# Learning to design an antibody against cytidine deaminase

The target is cytidine deaminase from Clostridia: MANMNLIREAIKVREKAYCPYSNFKVGAAVLFEDGNIYTGCNIENASFGATNCAERTAIFNGVSNGNRVIKEIALIGDTNSYTYPCGICRQVITEFAENENIKIYIVKNENDFIEKTLEEIMPGSFTKRDLE

The starting antibody Fv, numbered sequentially along each chain, is: VH: DVQLQESGPSLVKPSQTLSLTCSVTGDSISNFVWSWIRKFPGNRLEYMGYVLRDGSSSYNPSLKSRISITRDTSKNQYYLDLNSVTTEDTATYYCANITLEYWGQGTLVTVSA VL: DIVLTQSPATLSVTPGNSVSLSCRASQSIDDNLHWYQQKSHESPRLLIKYADELESGIPSRFRGRGRGTRFRLSINSVETEDFGMYFCQQNYRAPPTFGGGTKLEIK

Folding the sequences together gives this model.
């Protein structure tokens, strides 16, 4: 069943987005193995390479606090459509995911979301297994 | 205004399937996550499960082998099927949205030989 | 599962007096505790979400507080329409669970 607390945290952090160039707010909440939720929003930069997506912001927050294993993720972008992780963010998720079956919630609001597994959104993604 | 109305039989025999319908008006069911809750005699409430926008479902582990929640977007309805019922499944059944803000009026289902 | 324990099971009060209802969680649920009222032959009605956020259309005599494992619902100057069952509900960890309820009845 859905982790409604995780979804709520993603919705809340979305409002903190720094997105003056796209005007597109994204929020992410990540549950790590320590049982804590780490959040992040998109943090844009005029220089393309310095922009950081919400998912990576949340993941790096949790990893910087000593974590290595993602249990679940919630992601919200546009409240009128479902916002999926981009390719780079999908690879970062794959690096730290407990397995390919972790739950990823793609959120419009607390009453409207879908549940996916990492495998369902990232079939054929590049992983450590592909390097070995 | 979103409104929900449960319908179905009030009496079901043991070992049969309990089947209920929730009719939703005031919005499209494809825009939200919809759930079923039941209240036993003695005021114990149990969250049964939900159906997502894409038609997939998730269930309380206590019921997962017996329960099915499905929907029909063309009728703006979603459904509960509970298999192999016993007298312990006697309860008032409610449909609701996932945040439990909107509730149907409830329908009492008695399971009796 | 997270167990919610409500006390007292029954609370008798004279209209005009104030009451406080208790809900205790078996583990921390932060502020993810919601309060419902259910009168005879009616469906549950949401009163308070997230421990202290009053739902639109609910009278200001209802007030929630708490965080972690201990939560209270207060009703100032109880009115005759307030009698019925009160349930707490958590949505912090699946499956969502409810308390056993407190019956508010006329003294």
């Amino acid at each position: 069943m859905a982790n409604m607390n995780l979804i709520r945290e993603a919705i809340k952090v979305r409002e903190k987005a720094y997105c003056p160039y796209s005007n597109f707010k994204v929020g992410a909440a990540v549950l790590f193995e320590d049982g804590n939720i780490y959040t992040g929003c998109n943090i844009e930069n005029a220089s393309f390479g310095a922009t950081n997506c919400a998912e990576r912001t949340a993941i790096f927050n949790g990893v910087s606090n000593g974590n290595r294993v993602i249990k679940e993720i919630a992601l919200i972008g546009d409240t009128n459509s479902y916002t999926y992780p981009c390719g780079i963010c999908r690879q970062v998720i794959t690096e730290f995911a407990e397995n390919e079956n972790i739950k990823i919630y793609i959120v419009k609001n607390e009453n409207d979301f879908i549940e996916k597994t990492l495998e369902e959104i990232m079939p054929g993604s590049f992983t450590k297994r592909d390097l070995e | 205004d979103v409104q929900l109305q449960e319908s179905g039989p009030s009496l079901v025999k043991p070992s049969q399937t309990l089947s209920l319908t929730c009719s939703v008006t005031g919005d499209s069911i494809s825009n939200f996550v919809w759930s079923w809750i039941r209240k036993f005699p003695g005021n114990r409430l149990e969250y049964m499960g939900y159906v997502l926008r894409d038609g997939s479902s998730s269930y309380n582990p206590s019921l997962k082998s017996r329960i099915s929640i499905t929907r029909d977007t063309s009728k703006n309805q979603y459904y509960l099927d509970l298999n192999s019922v016993t007298t312990e499944d006697t309860a008032t059944y409610y449909c609701a949205n996932i945040t439990l803000e909107y509730w149907g009026q409830g329908t009492l289902v008695t399971v009796s030989a | 599962d997270i167990v919610l324990t409500q006390s007292p099971a029954t609370l008798s009060v004279t209209p005009g007096n104030s009451v406080s209802l208790s809900c205790r969680a078996s583990q921390s649920i932060d502020d993810n505790l919601h309060w419902y009222q259910q009168k005879s032959h009616e469906s549950p009605r949401l009163l308070i979400k997230y421990a202290d956020e009053l739902e639109s259309g609910i009278p200001s005599r209802f007030r929630g507080r708490g965080r972690g494992t201990r939560f209270r619902l207060s009703i100032n100057s109880v009115e005759t329409e307030d009698f019925g069952m009160y349930f707490c509900q958590q949505n912090y960890r699946a499956p969502p669970t409810f308390g056993g309820g407190t019956k508010l009845e006329i003294k």

All structures and effects on binding here are a model's predictions, not measurements.

## VL at target Arg8

VL Asp31 forms a salt bridge with Arg8, on a helix of the target. What does the swap D31Y do?

It is predicted to be harmful, so the starting Fv remains the working design. The model cannot place this variant reliably, but tyrosine has no negative charge to offer arginine, which is a plausible cause.

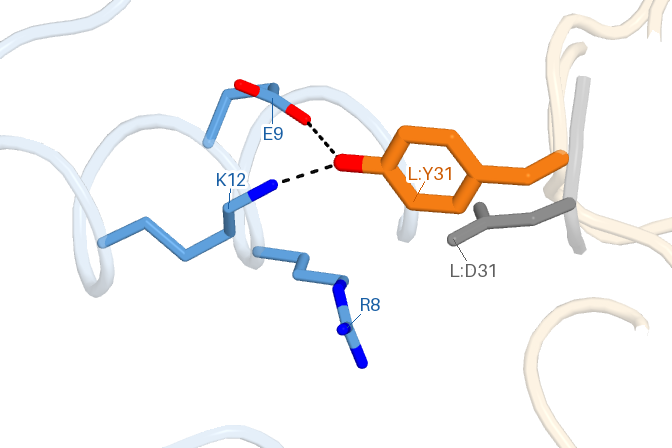
VL D31Y beside target Arg8, Glu9 and Lys12, with the old side chain gray, the new one orange and target residues blue. Dashes in these pictures mark polar contacts in a single prediction; only those that persist from model to model count as bonds in the text.

VL Tyr50 rests against target Arg8 and Glu110 and hydrogen-bonds to the latter. How does Y50M fare?

Predicted binding is much weaker, and no dependable structure emerges. Methionine is sizeable and hydrophobic, but it probably cannot replace a flat, rigid ring with a polar tip.

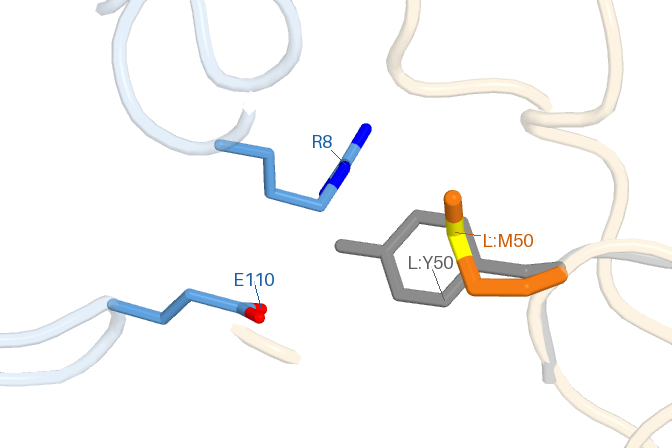
VL Y50M near target Arg8 and Glu110.

What about VL Y50A, which puts a small side chain where that ring meets target Arg8 and Glu110?

This too is a large predicted loss, with the binding arrangement unresolved. Since neither a flexible nor a small replacement serves, tyrosine's particular fit seems to matter, and it stays.

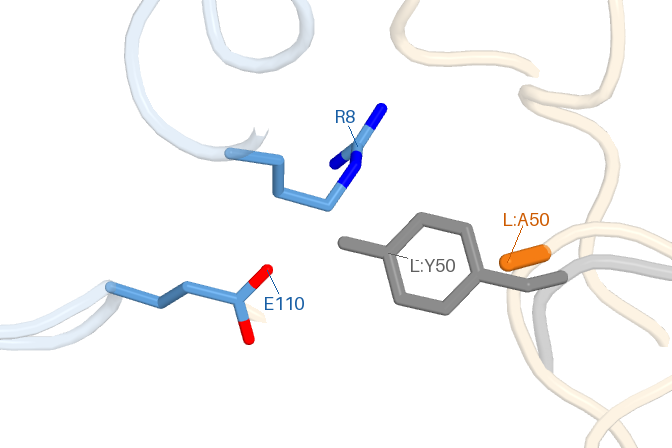
VL Y50A near target Arg8 and Glu110.

## VH along target Glu110 to Glu115

VH Thr99, in CDR-H3, touches target loop residues Glu110 and Asn111 and hydrogen-bonds to Asn111. What follows from T99H?

The swap is predicted to be harmless but brings no clear gain, so threonine stays. Histidine keeps the bond to target Asn111, adds one to the Glu110 backbone and reaches Met4. Elsewhere, VH Arg53 gains a salt bridge to target Asp112, while VH Val33 loses its backbone bond to target Asn111. Such changes may cancel out.

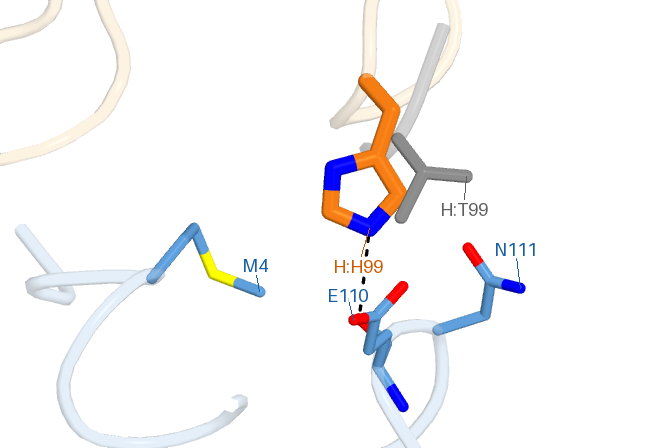
VH T99H with target Met4, Glu110 and Asn111.

VH Leu52, in CDR-H2, lies against Phe113 and Glu115 on a target strand. How does this spot respond to L52N?

Predicted binding is stronger, and the swap enters the working design. Asn52 hydrogen-bonds to target Glu115, and VH Arg53 gains a salt bridge to target Asp112, although VH Glu101 loses its bond to target Asn111. An amide that donates a hydrogen bond probably suits the glutamate better than a hydrocarbon does.

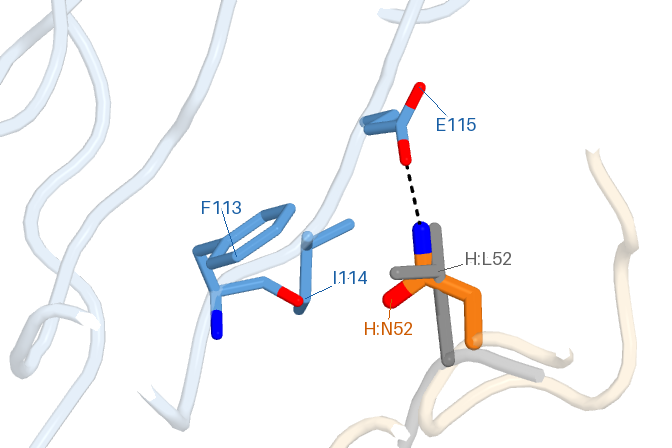
VH L52N with target Phe113, Ile114 and Glu115.

VH Phe32, in CDR-H1, leans on target Asn111. What happens with F32R?

Predicted binding is about the same, and phenylalanine is retained. Arginine only grazes target Asn111, which suggests that the ring's contact contributes little.

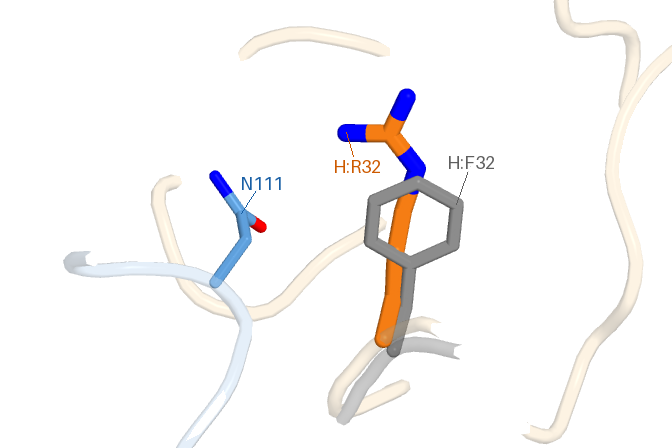
VH F32R beside target Asn111.

## Both chains across the site

VH Asn52 bonds to target Glu115, and VH Arg53 engages target Tyr82 and Asp112. VL Asn32 bonds to target Asn5, while VL Glu55 has no lasting contact. What comes of VH N52S + VH R53K + VL N32A + VL E55M?

The variant is less likely to bind, by the model, and is set aside. VH Ser52 loses the bond to target Glu115, and VL Ala32 touches target Asn5 without bonding. VH Lys53 keeps arginine's partners but sits near the like charge of target Lys108. Any of these could contribute.

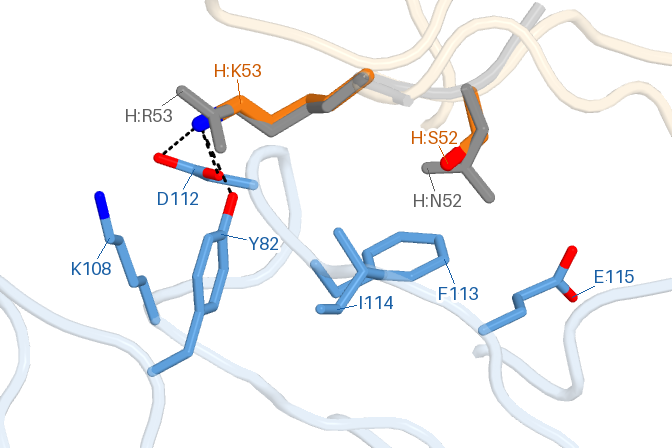
VH R53K + VH N52S among target Tyr82, Lys108, Asp112, Phe113, Ile114 and Glu115.

VH Phe32 and Val33 meet target Asn111, with the valine also touching target Phe113. VH Ser58 bonds to the backbone of target Met1, and VL Asn32 to target Asn5. How does VH F32L + VH V33A + VH S58N + VL N32Y turn out?

It is predicted to weaken binding greatly, and none of it is kept. With no trustworthy structure, the cause is uncertain. Alanine may cover target Phe113 poorly, or tyrosine may crowd the target helix.

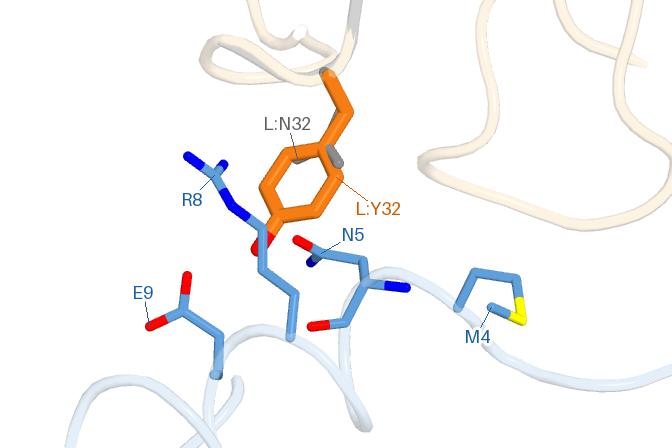
VL N32Y, overlaid on the working design's pose, with target Met4, Asn5, Arg8 and Glu9.

VH Thr99 still sits against target Glu110 and Asn111, bonding to the latter. What does T99N bring?

The result is a predicted loss, so the working design is unchanged. Asparagine bonds to the same partners as histidine did, but has no close packing of its own, and VH Ile98 loses contact with target Met4. In this setting, hydrogen bonds may not make up for a looser fit.

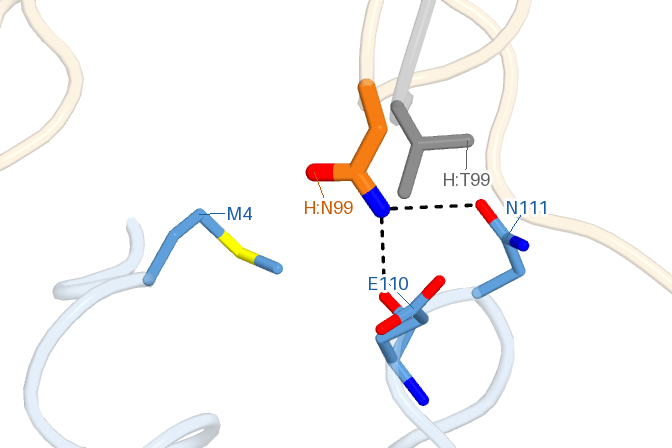
VH T99N with target Met4, Glu110 and Asn111.

## Around the target's N-terminus

VL Pro95, in CDR-L3, only brushes target Met1. What is the effect of P95I?

The swap is predicted to be helpful and is carried forward. Isoleucine settles against target Met1, VL Tyr92 gains a backbone bond to target Asn5, and VL Arg93 engages target Asn3 and Asn5. Some contacts go, including VL Asn32's bond to target Asn5. Besides adding hydrophobic surface, replacing the rigid proline may let the loop lie better along the target.

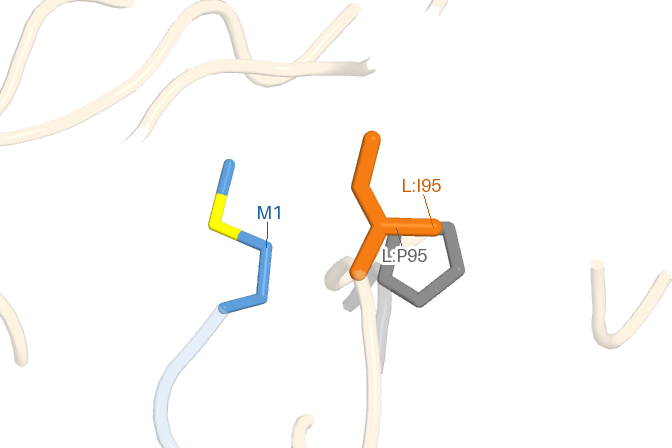
VL P95I beside target Met1.

VH Tyr50 touches target Met1 and bonds to Glu115 and the Ala2 backbone. VL Tyr50 meets target Arg8 and Glu110. VH Tyr59 skims target Met1, and VL Asn32 now only skims target Asn5 and Arg8. Where does VH Y50L + VH Y59L + VL N32H + VL Y50R lead?

It leads to a large predicted loss and is dropped. The model finds no convincing placement. Earlier variants suggest that removing VL Tyr50 could suffice, and arginine there might repel target Arg8, but leucine also lacks the hydroxyl of VH Tyr50.

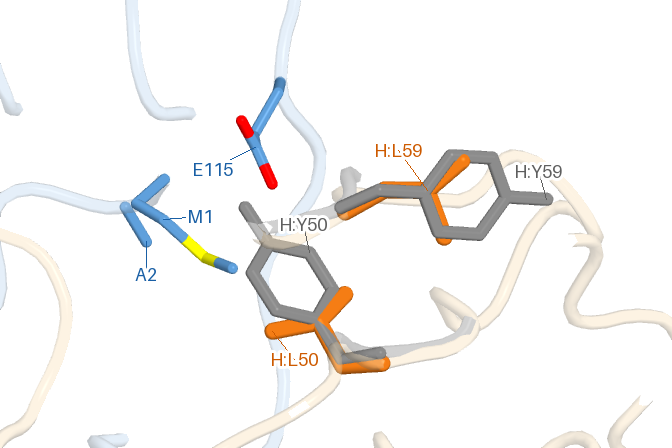
VH Y50L + VH Y59L, overlaid on the working design's pose, with target Met1, Ala2 and Glu115.

VL Tyr92 pairs its backbone with those of target Met4 and Asn5 and rests on Asn5. What does Y92L change?

By the model, the variant is far less likely to bind, so tyrosine remains. Leucine keeps the contacts with target Asn5 but loses the bond to Met4. VL Ile95 also leaves target Met1, and VL Arg93 loses contacts with target Asn5 and Ile37. The ring may help position the whole loop, so even backbone bonds can depend on a side chain.

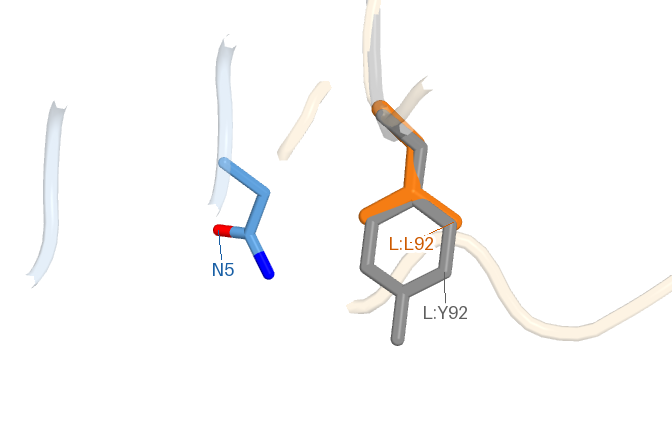
VL Y92L beside target Asn5.

## The target's helix, loops and strand together

VH Asn52 bonds to target Glu115, VL Glu53 pairs with target Arg8, and VL Asn91 and Tyr92 lie along target Met4 and Asn5. What results from VH N52R + VL E53F + VL N91T + VL Y92G?

Predicted binding is far weaker, and the variant is discarded. Its contacts cannot be read with confidence. Losing VL Tyr92 is a reasonable suspect, given the leucine result, but the other swaps may share the blame.

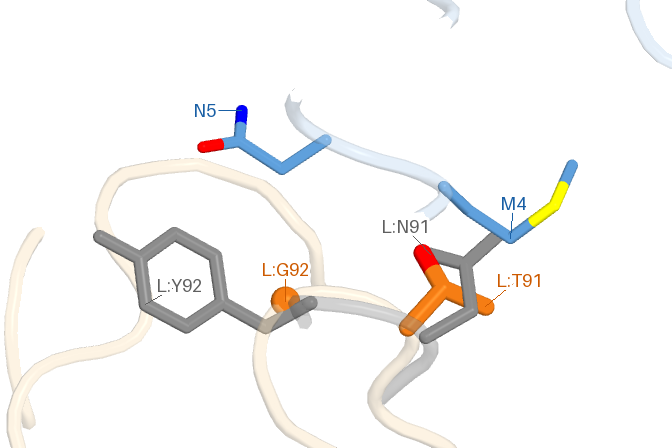
VL N91T + VL Y92G, overlaid on the working design's pose, with target Met4 and Asn5.

VH Phe32 touches target Asn111 and VH Asn97 bonds to it. VL Asp31 and Tyr50 both hold target Arg8, with the tyrosine also bonding to target Glu110. How does VH F32L + VH N97T + VL D31W + VL Y50W do?

The set is predicted to be very harmful and is not adopted. No reliable complex is available to explain why, but both VL positions resisted single swaps, and bulky tryptophans may crowd target Arg8 while removing a charged partner.

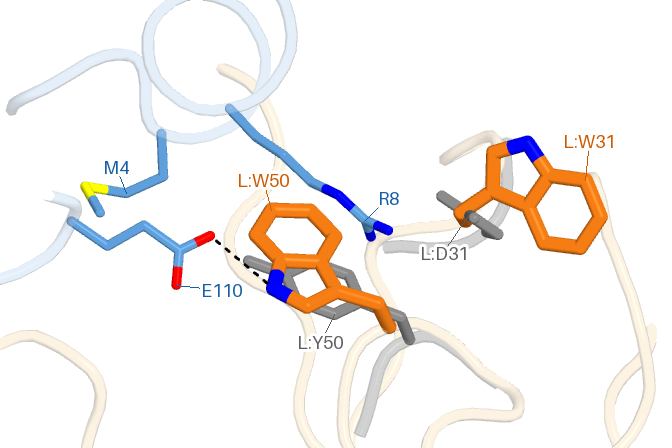
VL Y50W + VL D31W with target Met4, Arg8 and Glu110.

VH Phe32 and Thr99 contact target Asn111, and VL Ala94 lightly touches target Met1 and Ala2. VH Arg53 engages target Tyr82 and Asp112, close to Lys108. What happens with VH F32Y + VH R53G + VH T99N + VL A94G?

Together they give a predicted gain, and all join the working design. VL Gly94 forms a backbone bond with target Ala2. VH Tyr32 still touches target Asn111, and VH Asn99 bonds to it and to the target Glu110 backbone. VH Gly53 gives up arginine's bonds but removes a positive charge near target Lys108.

The glycines may allow a closer approach, since VH Val33, Asn52 and Ile98 gain packing with target Asp112, Ile114 and Met4, respectively. Meanwhile, VL Tyr50 loses its bond to target Glu110, and VL Glu53 its salt bridge to target Arg8. No single swap can take the credit, and T99N alone was a predicted loss in an earlier design.

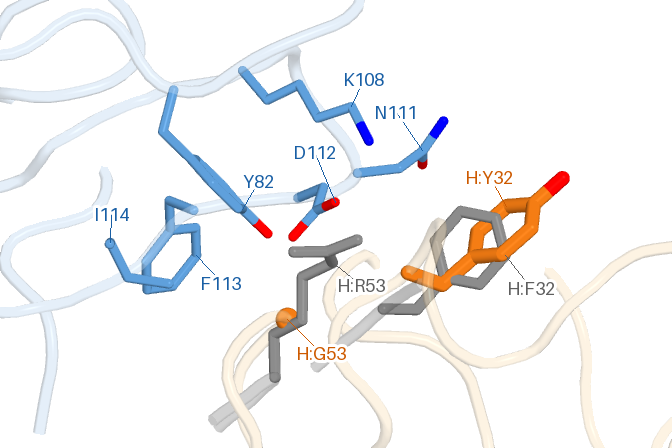
VH R53G + VH F32Y among target Tyr82, Lys108, Asn111, Asp112, Phe113 and Ile114.

VH Ser58 hydrogen-bonds to the backbone of target Met1. What does S58G do?

It is predicted to weaken binding, so serine stays. Glycine hardly reaches target Met1, and VL Tyr92 loses its backbone bonds to target Met4 and Asn5. The serine hydroxyl may steady the target's N-terminus for both chains.

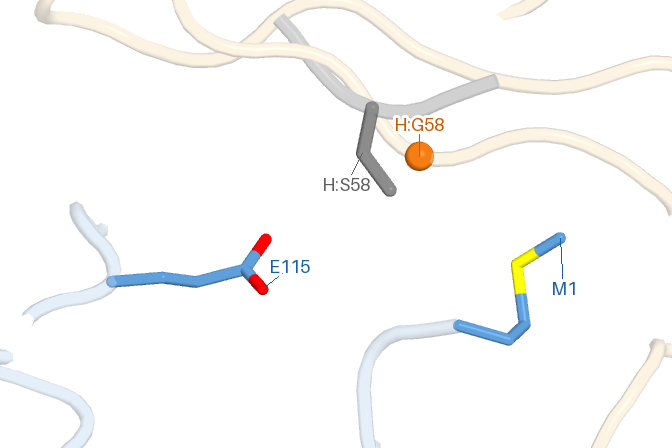
VH S58G with target Met1 and Glu115.

## The whole interface

The best design carries VH F32Y + L52N + R53G + T99N and VL A94G + P95I. Its predicted binding is much stronger than that of the starting Fv, and the model is confident of its interface.

Its sequence is: VH: DVQLQESGPSLVKPSQTLSLTCSVTGDSISNYVWSWIRKFPGNRLEYMGYVNGDGSSSYNPSLKSRISITRDTSKNQYYLDLNSVTTEDTATYYCANINLEYWGQGTLVTVSA VL: DIVLTQSPATLSVTPGNSVSLSCRASQSIDDNLHWYQQKSHESPRLLIKYADELESGIPSRFRGRGRGTRFRLSINSVETEDFGMYFCQQNYRGIPTFGGGTKLEIK

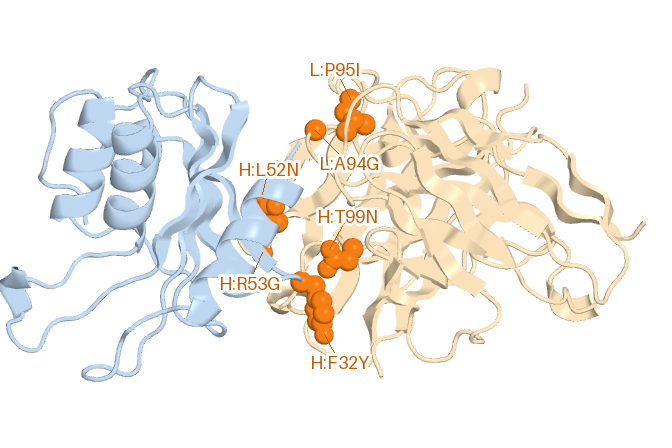
The final complex, with the target pale blue, the binder pale orange and side chains that differ from the start as orange spheres.

The predictions favor a binder that holds both the target's N-terminal stretch and its segment from Glu110 to Lys116. At target Arg8, they favor a negative charge at VL 31 and tyrosine at VL 50. Along target Met1 to Asn5, they favor backbone pairing with CDR-L3, through tyrosine at VL 92 and, in the best design, glycine at VL 94, supported by the hydroxyls of VH Tyr50 and Ser58. Isoleucine is preferred to proline at VL 95, perhaps for loop shape, since its packing on target Met1 does not persist in the final complex.

On the other segment, the predictions favor asparagine at VH 52 as a hydrogen-bond donor to target Glu115. Hydrophobic VH Val33 and Ile98 cover target Phe113, acidic VH Asp54 pairs with target Lys116, and a polar residue at VH 99 bonds to target Asn111. VH 32 appears tolerant, and VH 53 can be small, at least in combination with other swaps.

The changes to avoid, by the model, are replacing VL Tyr50 or Tyr92, trading VL Asp31 for an aromatic residue, and removing the hydroxyl of VH Ser58.